Target: DUF4280 domain-containing protein from Myroides odoratus.

Target sequence: MKKQTSIPSPSVSEFIVCSGAQCTCTGNPSLFPELRISTHKKYYANAVDKLIATIEDTQFVEGPSPFKTCKHKKGYDKSCLYQPLGFWKVEANADFPSIGERDILTETGTLECVMGGTISIHHHGQVITV

Starting nanobody, numbered sequentially along the chain: QVQLQESGGGLVQAGGSLRLSCAASGSTDSIAAMGWYRQAPGKEREQVAGINSRGETRYADSVKGRFTISRDNDTVYLQMNSLKPEDTAVYYCAALALSRGLFLKLARYWGQGTQVTVSS

Predicted starting complex, target first:
């Protein structure tokens, strides 16, 4: 915890996660599957093609086994059995930031998997567009 | 940029009421949420209440039933009733706003804080 000995910091910034975002999981930290944005088609980070992610966007472009293997599994079958425990949790969710009908996912997001993995944002997905 | 100006703090006897106000200015169309935090001496800053752009509210357990957050345009209010000495703290307004630089960010902005002192 940061010590508050004076006036609080003027701002804290977190990048918005969008289509193209890559995630990592403690169960197989060597792969970075892409987050699928499917909860809406309205709000863009770049006004063109980068849909803003919401905390309810918990599926991956690669499909149901996005991390392929999982070191948290016991026994011989180490196949990824990704099942999220609810929605993403972000530091900003304490203030419930929203856009339209949904809560915003930022780069501080974490998501727990029933198999014991913790998933986080490796790259927020925004790129410079010319 | 969002700028926040708090008002309404002061000294009040236990059982009394205060109403805090926080006026936002600047790029207020980008605000996704606003809320109140407090920090007592020697304690960590804690969230008291929040309100998002849909008008949904949340409260810390320690203030439920006593405090009410509301919003009117770019001003957020905290009505504090049945105040207790343990509510003594500096109360900070906060806003989370979309801020576009090279990339889009969610930035948190703070007011300067307003002192609330509840005497027994």
């Amino acid at each position: 915890m940061k010590k508050q000995t004076s006036i609080p910091s003027p701002s804290v910034s977190e990048f918005i996660v969008c289509s193209g975002a890559q995630c990592t999981c403690t169960g197989n930290p060597s792969l970075f599957p892409e987050l699928r944005i499917s909860t809406h088609k309205k709000y863009y980070a770049n006004a063109v093609d980068k849909l803003i992610a919401t905390i309810e966007d918990t599926q991956f472009v690669e499909g149901p086994s996005p991390f392929k293997t999982c070191k948290h599994k016991k026994g011989y079958d180490k196949s990824c059995l990704y099942q999220p425990l609810g929605f993403w949790k972000v530091e900003a969710n304490a203030d419930f930031p929203s856009i339209g009908e949904r809560d915003i996912l930022t780069e501080t997001g974490t998501l727990e998997c029933v198999m014991g993995g913790t998933i986080s944002i490796h790259h927020h997905g925004q790129v410079i567009t010319v | 940029q969002v700028q926040l100006q708090e008002s309404g703090g002061g000294l009040v006897q236990a059982g009394g009421s205060l109403r805090l106000s926080c006026a936002a200015s600047g790029s207020t169309d980008s605000i996704a949420a606003m809320g109140w935090y407090r920090q007592a001496p020697g304690k960590e800053r804690e969230q008291v209440a929040g309100i998002n752009s849909r008008g949904e509210t949340r409260y810390a357990d320690s203030v439920k039933g006593r405090f009410t957050i509301s919003r009117d345009n770019d001003t957020v209010y905290l009505q504090m009733n049945s105040l207790k000495p343990e509510d003594t703290a500096v109360y900070y307004c906060a806003a989370l706003a979309l801020s576009r630089g090279l990339f889009l960010k969610l930035a948190r902005y703070w007011g300067q804080g307003t002192q609330v002192t509840v005497s027994s």

All structures and binding changes here were predicted computationally, not measured.

## Mutant 1: position 104

L104T was expected to help. In CDR3, Leu104 had rested against target Ile16, Ala45 and Ile52. Threonine gave up Ile52 but kept the backbone hydrogen bonds to target Ile16 and Gln126, suggesting that a large hydrophobic side chain was unnecessary here. This mutant became the template, the design on which further swaps were made.

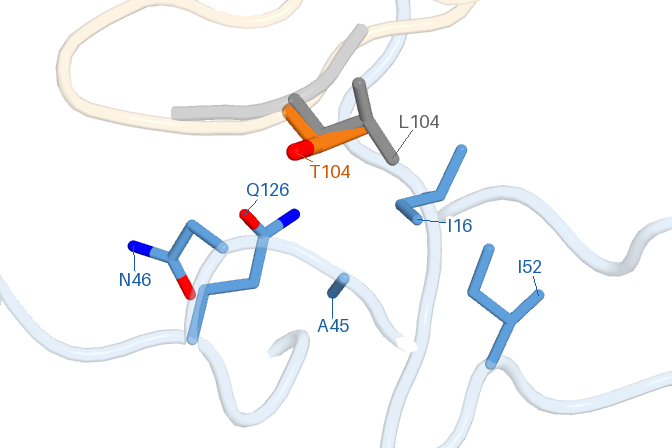
L104T near target Ile16, Ala45 and Ile52, with the old side chain gray, the new one orange and target residues blue. The close-ups each come from a single predicted structure, whose polar contacts are dashed; the text follows the consensus of the predictions, so the two can differ.

## Mutant 2: positions 50, 107 and 108

G50P+A107E+R108Q was expected to help as well. In CDR2, Pro50 met target Asp95, where glycine had made no lasting contact. In CDR3, Glu107 hydrogen-bonded to target Ser13, while Gln108 lay against target Val12 and gave up arginine's salt bridge to Asp95. No swap could be credited alone, and all three entered the template.

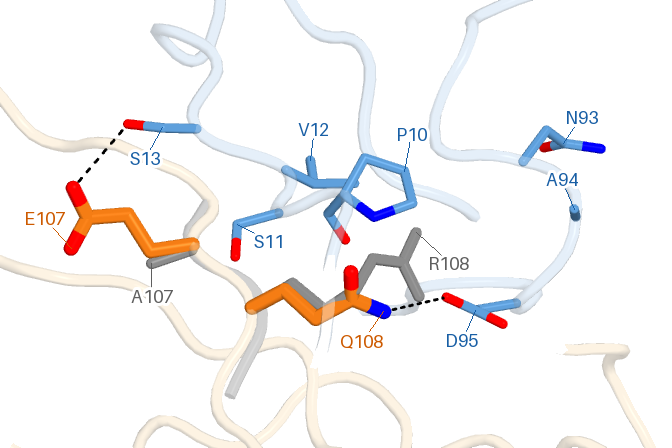
R108Q and A107E beside target Val12, Ser13 and Asp95.

## Mutant 3: position 52

N52G was expected to make little difference. The binder's Asn52 had hydrogen-bonded to the backbone of target Phe96 and touched Ser98. Glycine lost those contacts, but binder Glu56 settled against Phe96, perhaps compensating. The template kept asparagine.

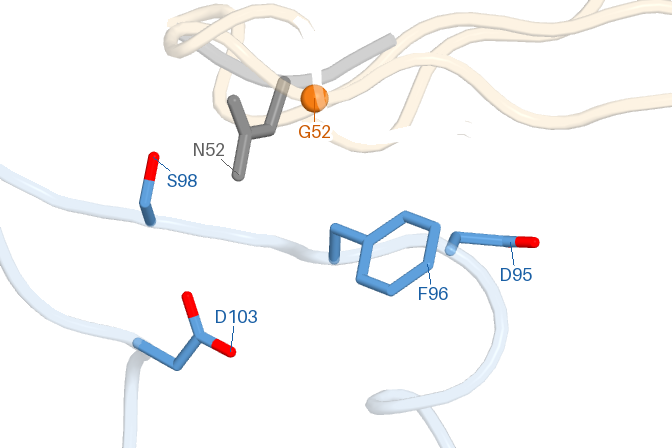
N52G near target Asp95, Phe96 and Ser98.

## Mutant 4: position 102

With L102M, predicted binding stayed about level. Methionine, similarly hydrophobic, reproduced leucine's contact with target Ile128 and its backbone hydrogen bond to target Asn46. The swap was not kept.

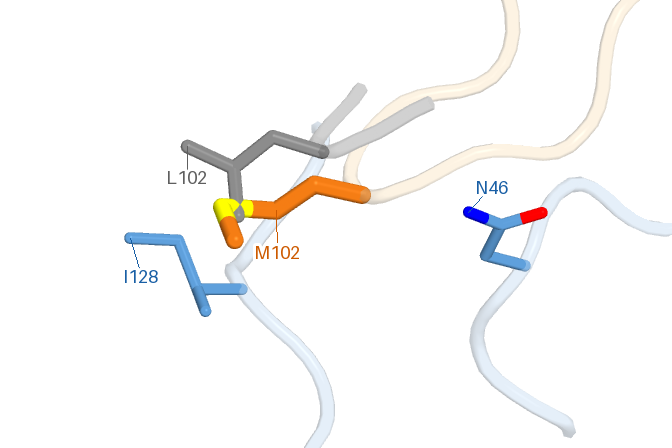
L102M with target Asn46 and Ile128.

## Mutant 5: positions 33, 52 and 100

A33Y+N52Y+R100L was expected to hurt badly. Both tyrosines reached target Phe96, but the nanobody shifted, and its Ala32 lost target Pro97 and Ser98. Leu100 could not replace arginine's hydrogen bonds to the target backbone at Tyr44 and Ala45. The rings may have crowded a close-fitting patch, though their effect could not be separated from the arginine's loss. The template stood.

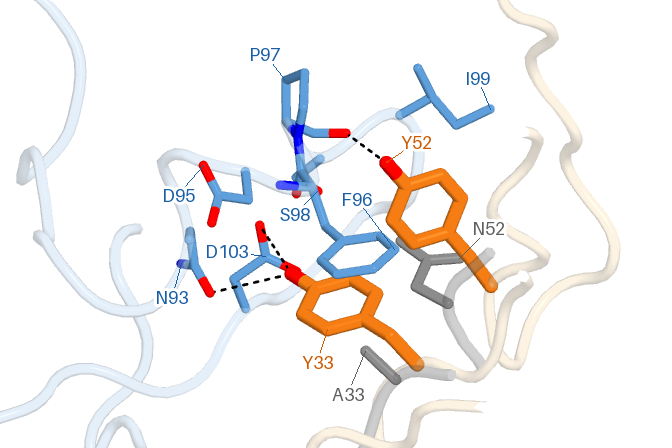
N52Y and A33Y around target Phe96, Pro97, Ile99 and Asp103.

## Mutant 6: positions 52, 100 and 102

N52Q+R100Y+L102V was expected to hurt and was set aside. Binder Gln52 still engaged target Phe96, but Tyr100 only grazed target Tyr44, without arginine's hydrogen bonds, and the shorter Val102 no longer reached target Ile128. Either CDR3 loss could have contributed.

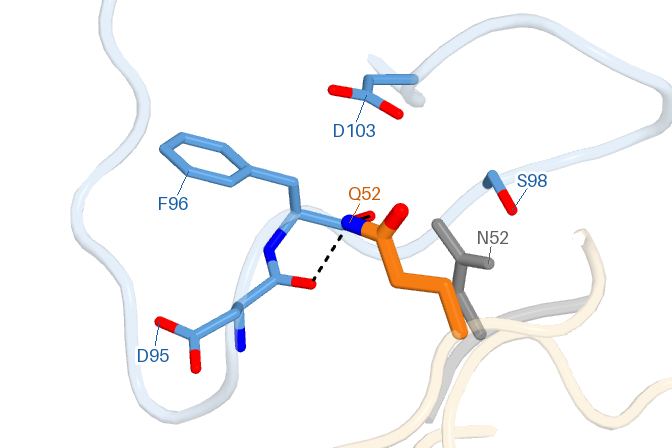
N52Q beside target Asp95, Phe96 and Ser98.

## Mutant 7: position 98

The single swap L98W was expected to hurt severely. The binder's Leu98 had only brushed a hydrophobic patch, whereas tryptophan pressed against target Ile16, Ile99 and Ile104. Meanwhile, binder Arg100 lost its bond to target Tyr44. The bulky ring may have strained the loop despite the added contact, and leucine stayed.

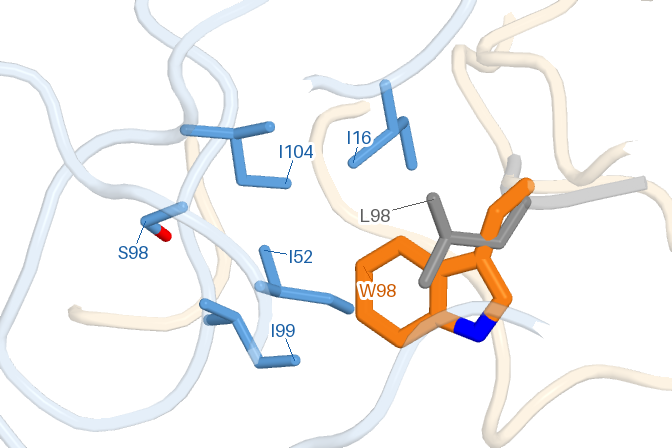
L98W among target Ile16, Ile52, Ile99 and Ile104.

## Mutant 8: position 108

Q108N was expected neither to help nor to hurt. The shorter amide preserved the backbone pairing with target Val12 and added a hydrogen bond to that residue's backbone, with no evident benefit. Glutamine remained in the template.

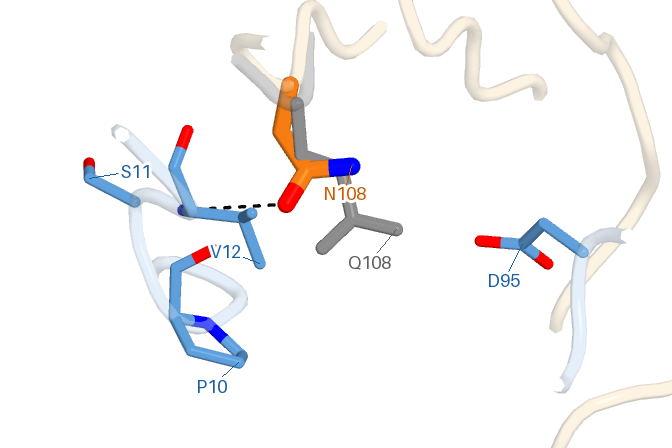
Q108N near target Ser11 and Val12.

## Mutant 9: positions 52, 100 and 107

N52G+R100L+E107N was expected to hurt. Binder Asn107 retained a hydrogen bond to target Ser13, and N52G alone had been neutral. Suspicion therefore fell on Leu100, which lost the bonds to target Tyr44 and Ala45, although that swap was not isolated. None was kept.

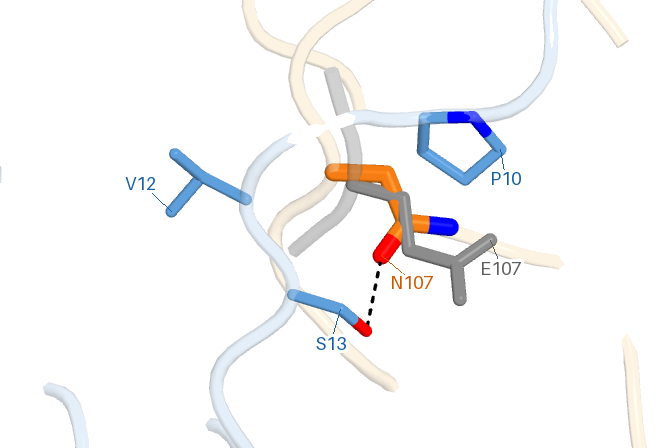
E107N beside target Pro10 and Ser13.

## Mutant 10: positions 50, 54 and 98

P50F+R54E+L98Q was expected to hurt greatly, leaving the template unchanged. Binder Phe50 lost proline's contact with target Asp95. Reversing the charge at 54 broke the salt bridge to target Asp103, and the glutamate paired with target Lys42 as the nanobody moved. Binder Gln98 found hydrogen bonds to target Tyr44 and Asn46, but the new polar contacts apparently could not replace the original fit.

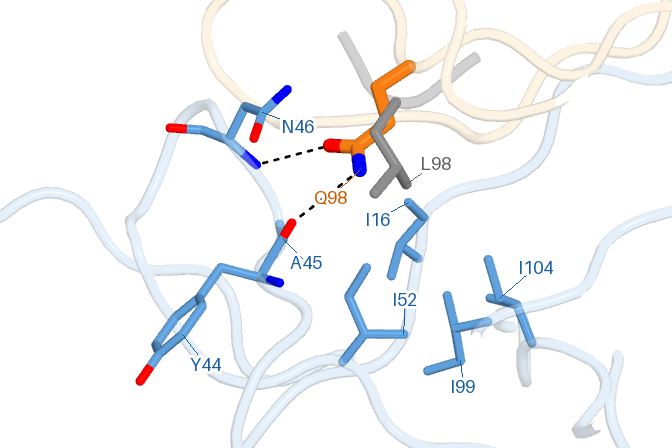
L98Q near target Ile16, Tyr44 and Asn46.

## Mutant 11: positions 32, 100 and 101

Together, A32I+R100A+G101S were expected to hurt. The binder repositioned, and Ile32 lost alanine's contact with target Pro97 and its backbone pairing with Ser98. In CDR3, Ala100 and Ser101 merely skimmed target Asn46, without their predecessors' hydrogen bonds. The swaps were dropped.

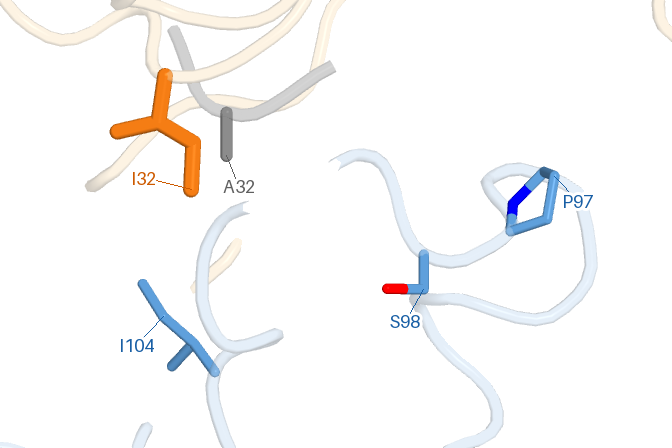
A32I with target Pro97, Ser98 and Ile104.

## Mutant 12: positions 96, 103 and 104

L96F+F103I+T104P was expected to hurt badly and was discarded. No reliable binding arrangement emerged, so the new contacts could not be read. In the template, Phe103 had spread across target Phe15, His124 and Gln126 through Ile128, while Thr104 paired with the backbone of target Ile16. Proline lacks a backbone amide hydrogen and could have disrupted that pairing, but either other swap might also have been responsible.

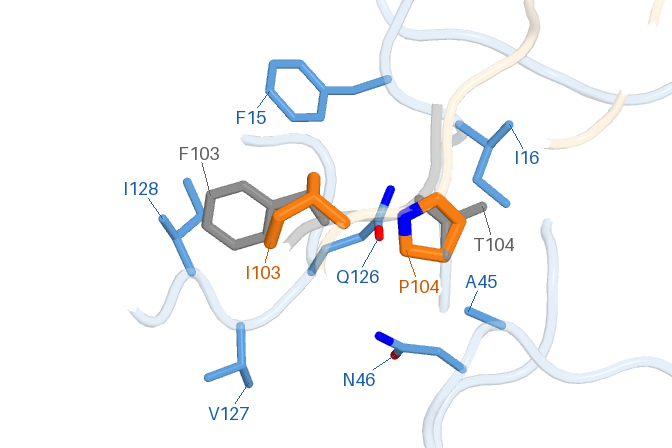
F103I and T104P with target Phe15, Ile16, Gln126 and Ile128.

## Mutant 13: position 106

L106F alone was expected to hurt substantially. Phenylalanine kept leucine's backbone bond to target Glu14 and contacts with Pro97 and Thr106, and also reached target Ile16 and Ile104. However, binder Leu96 lost target Val12 and Asp95, and Glu107 lost its bond to target Ser13. The ring seemed to fit at its neighbours' expense, and the template retained leucine.

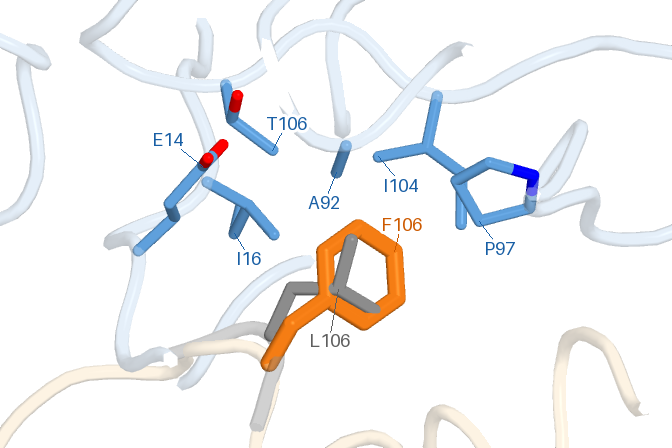
L106F among target Ile16, Pro97, Ile104 and Thr106.

## Mutant 14: position 32

On its own, A32I was expected to hurt. As in mutant 11, the nanobody shifted and CDR1 lost its hold on target Pro97 and Ser98. This swap was thus enough to cause that disruption, probably because a branched side chain prevented the backbones from approaching. Alanine stayed.

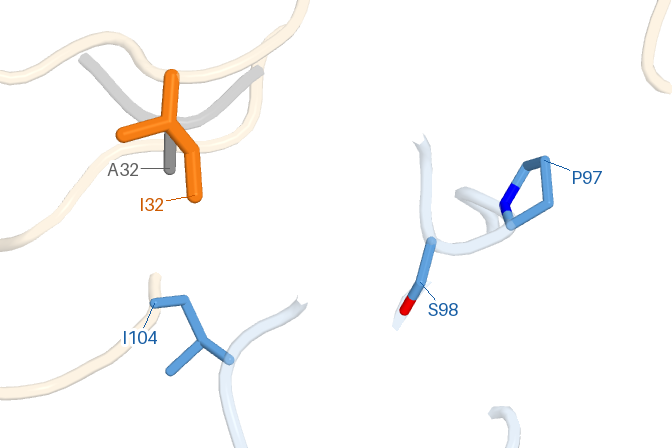
A32I near target Pro97, Ser98 and Ile104.

## Mutant 15: position 96

L96K was expected to help. The binder's Leu96 had touched target Val12, Asp95 and Pro97, placing a nonpolar group against an acid. Lysine formed a salt bridge with Asp95 and hydrogen bonds to target Asn93 and the Ala92 backbone. That charge match probably outweighed the loss of hydrogen bonds to Asp95 from framework Tyr37 and Gln47. The swap joined the template.

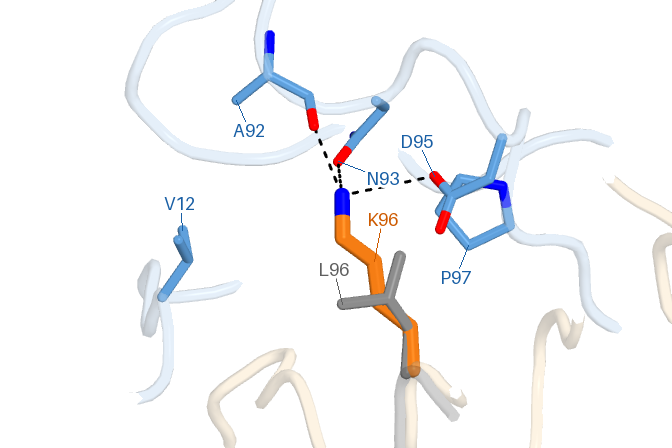
L96K beside target Ala92, Asn93 and Asp95.

## Mutant 16: position 53

For S53L, no appreciable change was expected. Leucine lost the serine hydroxyl's hydrogen bonds to target Ser98 but kept the one from its own backbone, suggesting the hydroxyl was dispensable. The template kept serine.

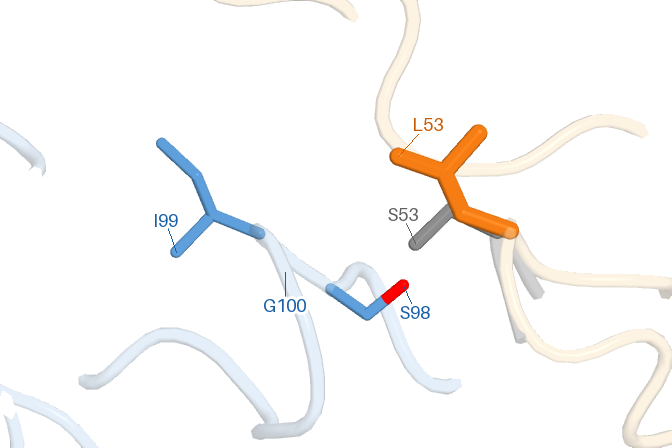
S53L near target Ser98, Ile99 and Gly100.

## Mutant 17: positions 54, 101 and 106

R54K+G101S+L106Y was expected to hurt severely and was not adopted. Binder Lys54 preserved the salt bridge to target Asp103, while Ser101 lost glycine's bond to target Asn46. Binder Tyr106 reached target Ile16 and Ile104 just as phenylalanine had, making ring bulk a plausible, though unisolated, cause.

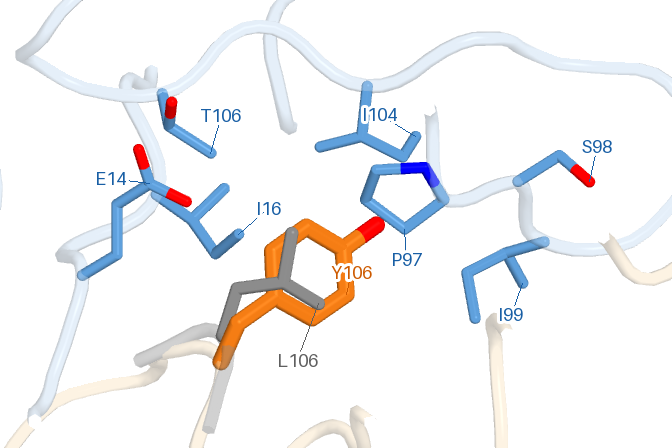
L106Y among target Ile16, Pro97, Ile104 and Thr106.

## The resulting design

The best design was mutant 15, carrying G50P+L96K+L104T+A107E+R108Q. It was predicted to bind far better than the starting nanobody, with a confidently modelled interface.

Final sequence: QVQLQESGGGLVQAGGSLRLSCAASGSTDSIAAMGWYRQAPGKEREQVAPINSRGETRYADSVKGRFTISRDNDTVYLQMNSLKPEDTAVYYCAAKALSRGLFTKLEQYWGQGTQVTVSS

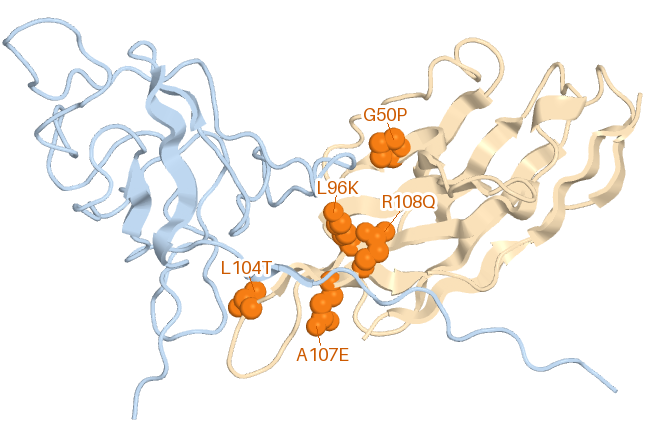
The final complex, with the target pale blue, the binder pale orange and side chains that differ from the start as orange spheres.

## What the predictions favored

The predictions favored a CDR3 whose backbone at 104, 106 and 108 paired with target Ile16, Glu14 and Val12. Threonine suited binder position 104 better than leucine, either amide served at 108, and leucine or methionine at 102. Binder Phe103 covered the patch around target Phe15 and Ile128, though it was never changed alone.

The target's acids were best met by positive side chains: binder Lys96 at Asp95 and, less certainly, Arg54 at Asp103. Binder Pro50 and Glu107 were supported only as part of a combination. A small Ala32 kept CDR1 against target Pro97 and Ser98, while binder positions 52 and 53 each tolerated losing side-chain hydrogen bonds.

The predictions most clearly disfavored extra bulk on the binder: isoleucine at 32, tryptophan at 98 and an aromatic ring at 106, even when contacts increased. Every mutant lacking Arg100 was also expected to hurt, but each carried other swaps, so keeping it remained a precaution rather than a demonstrated need.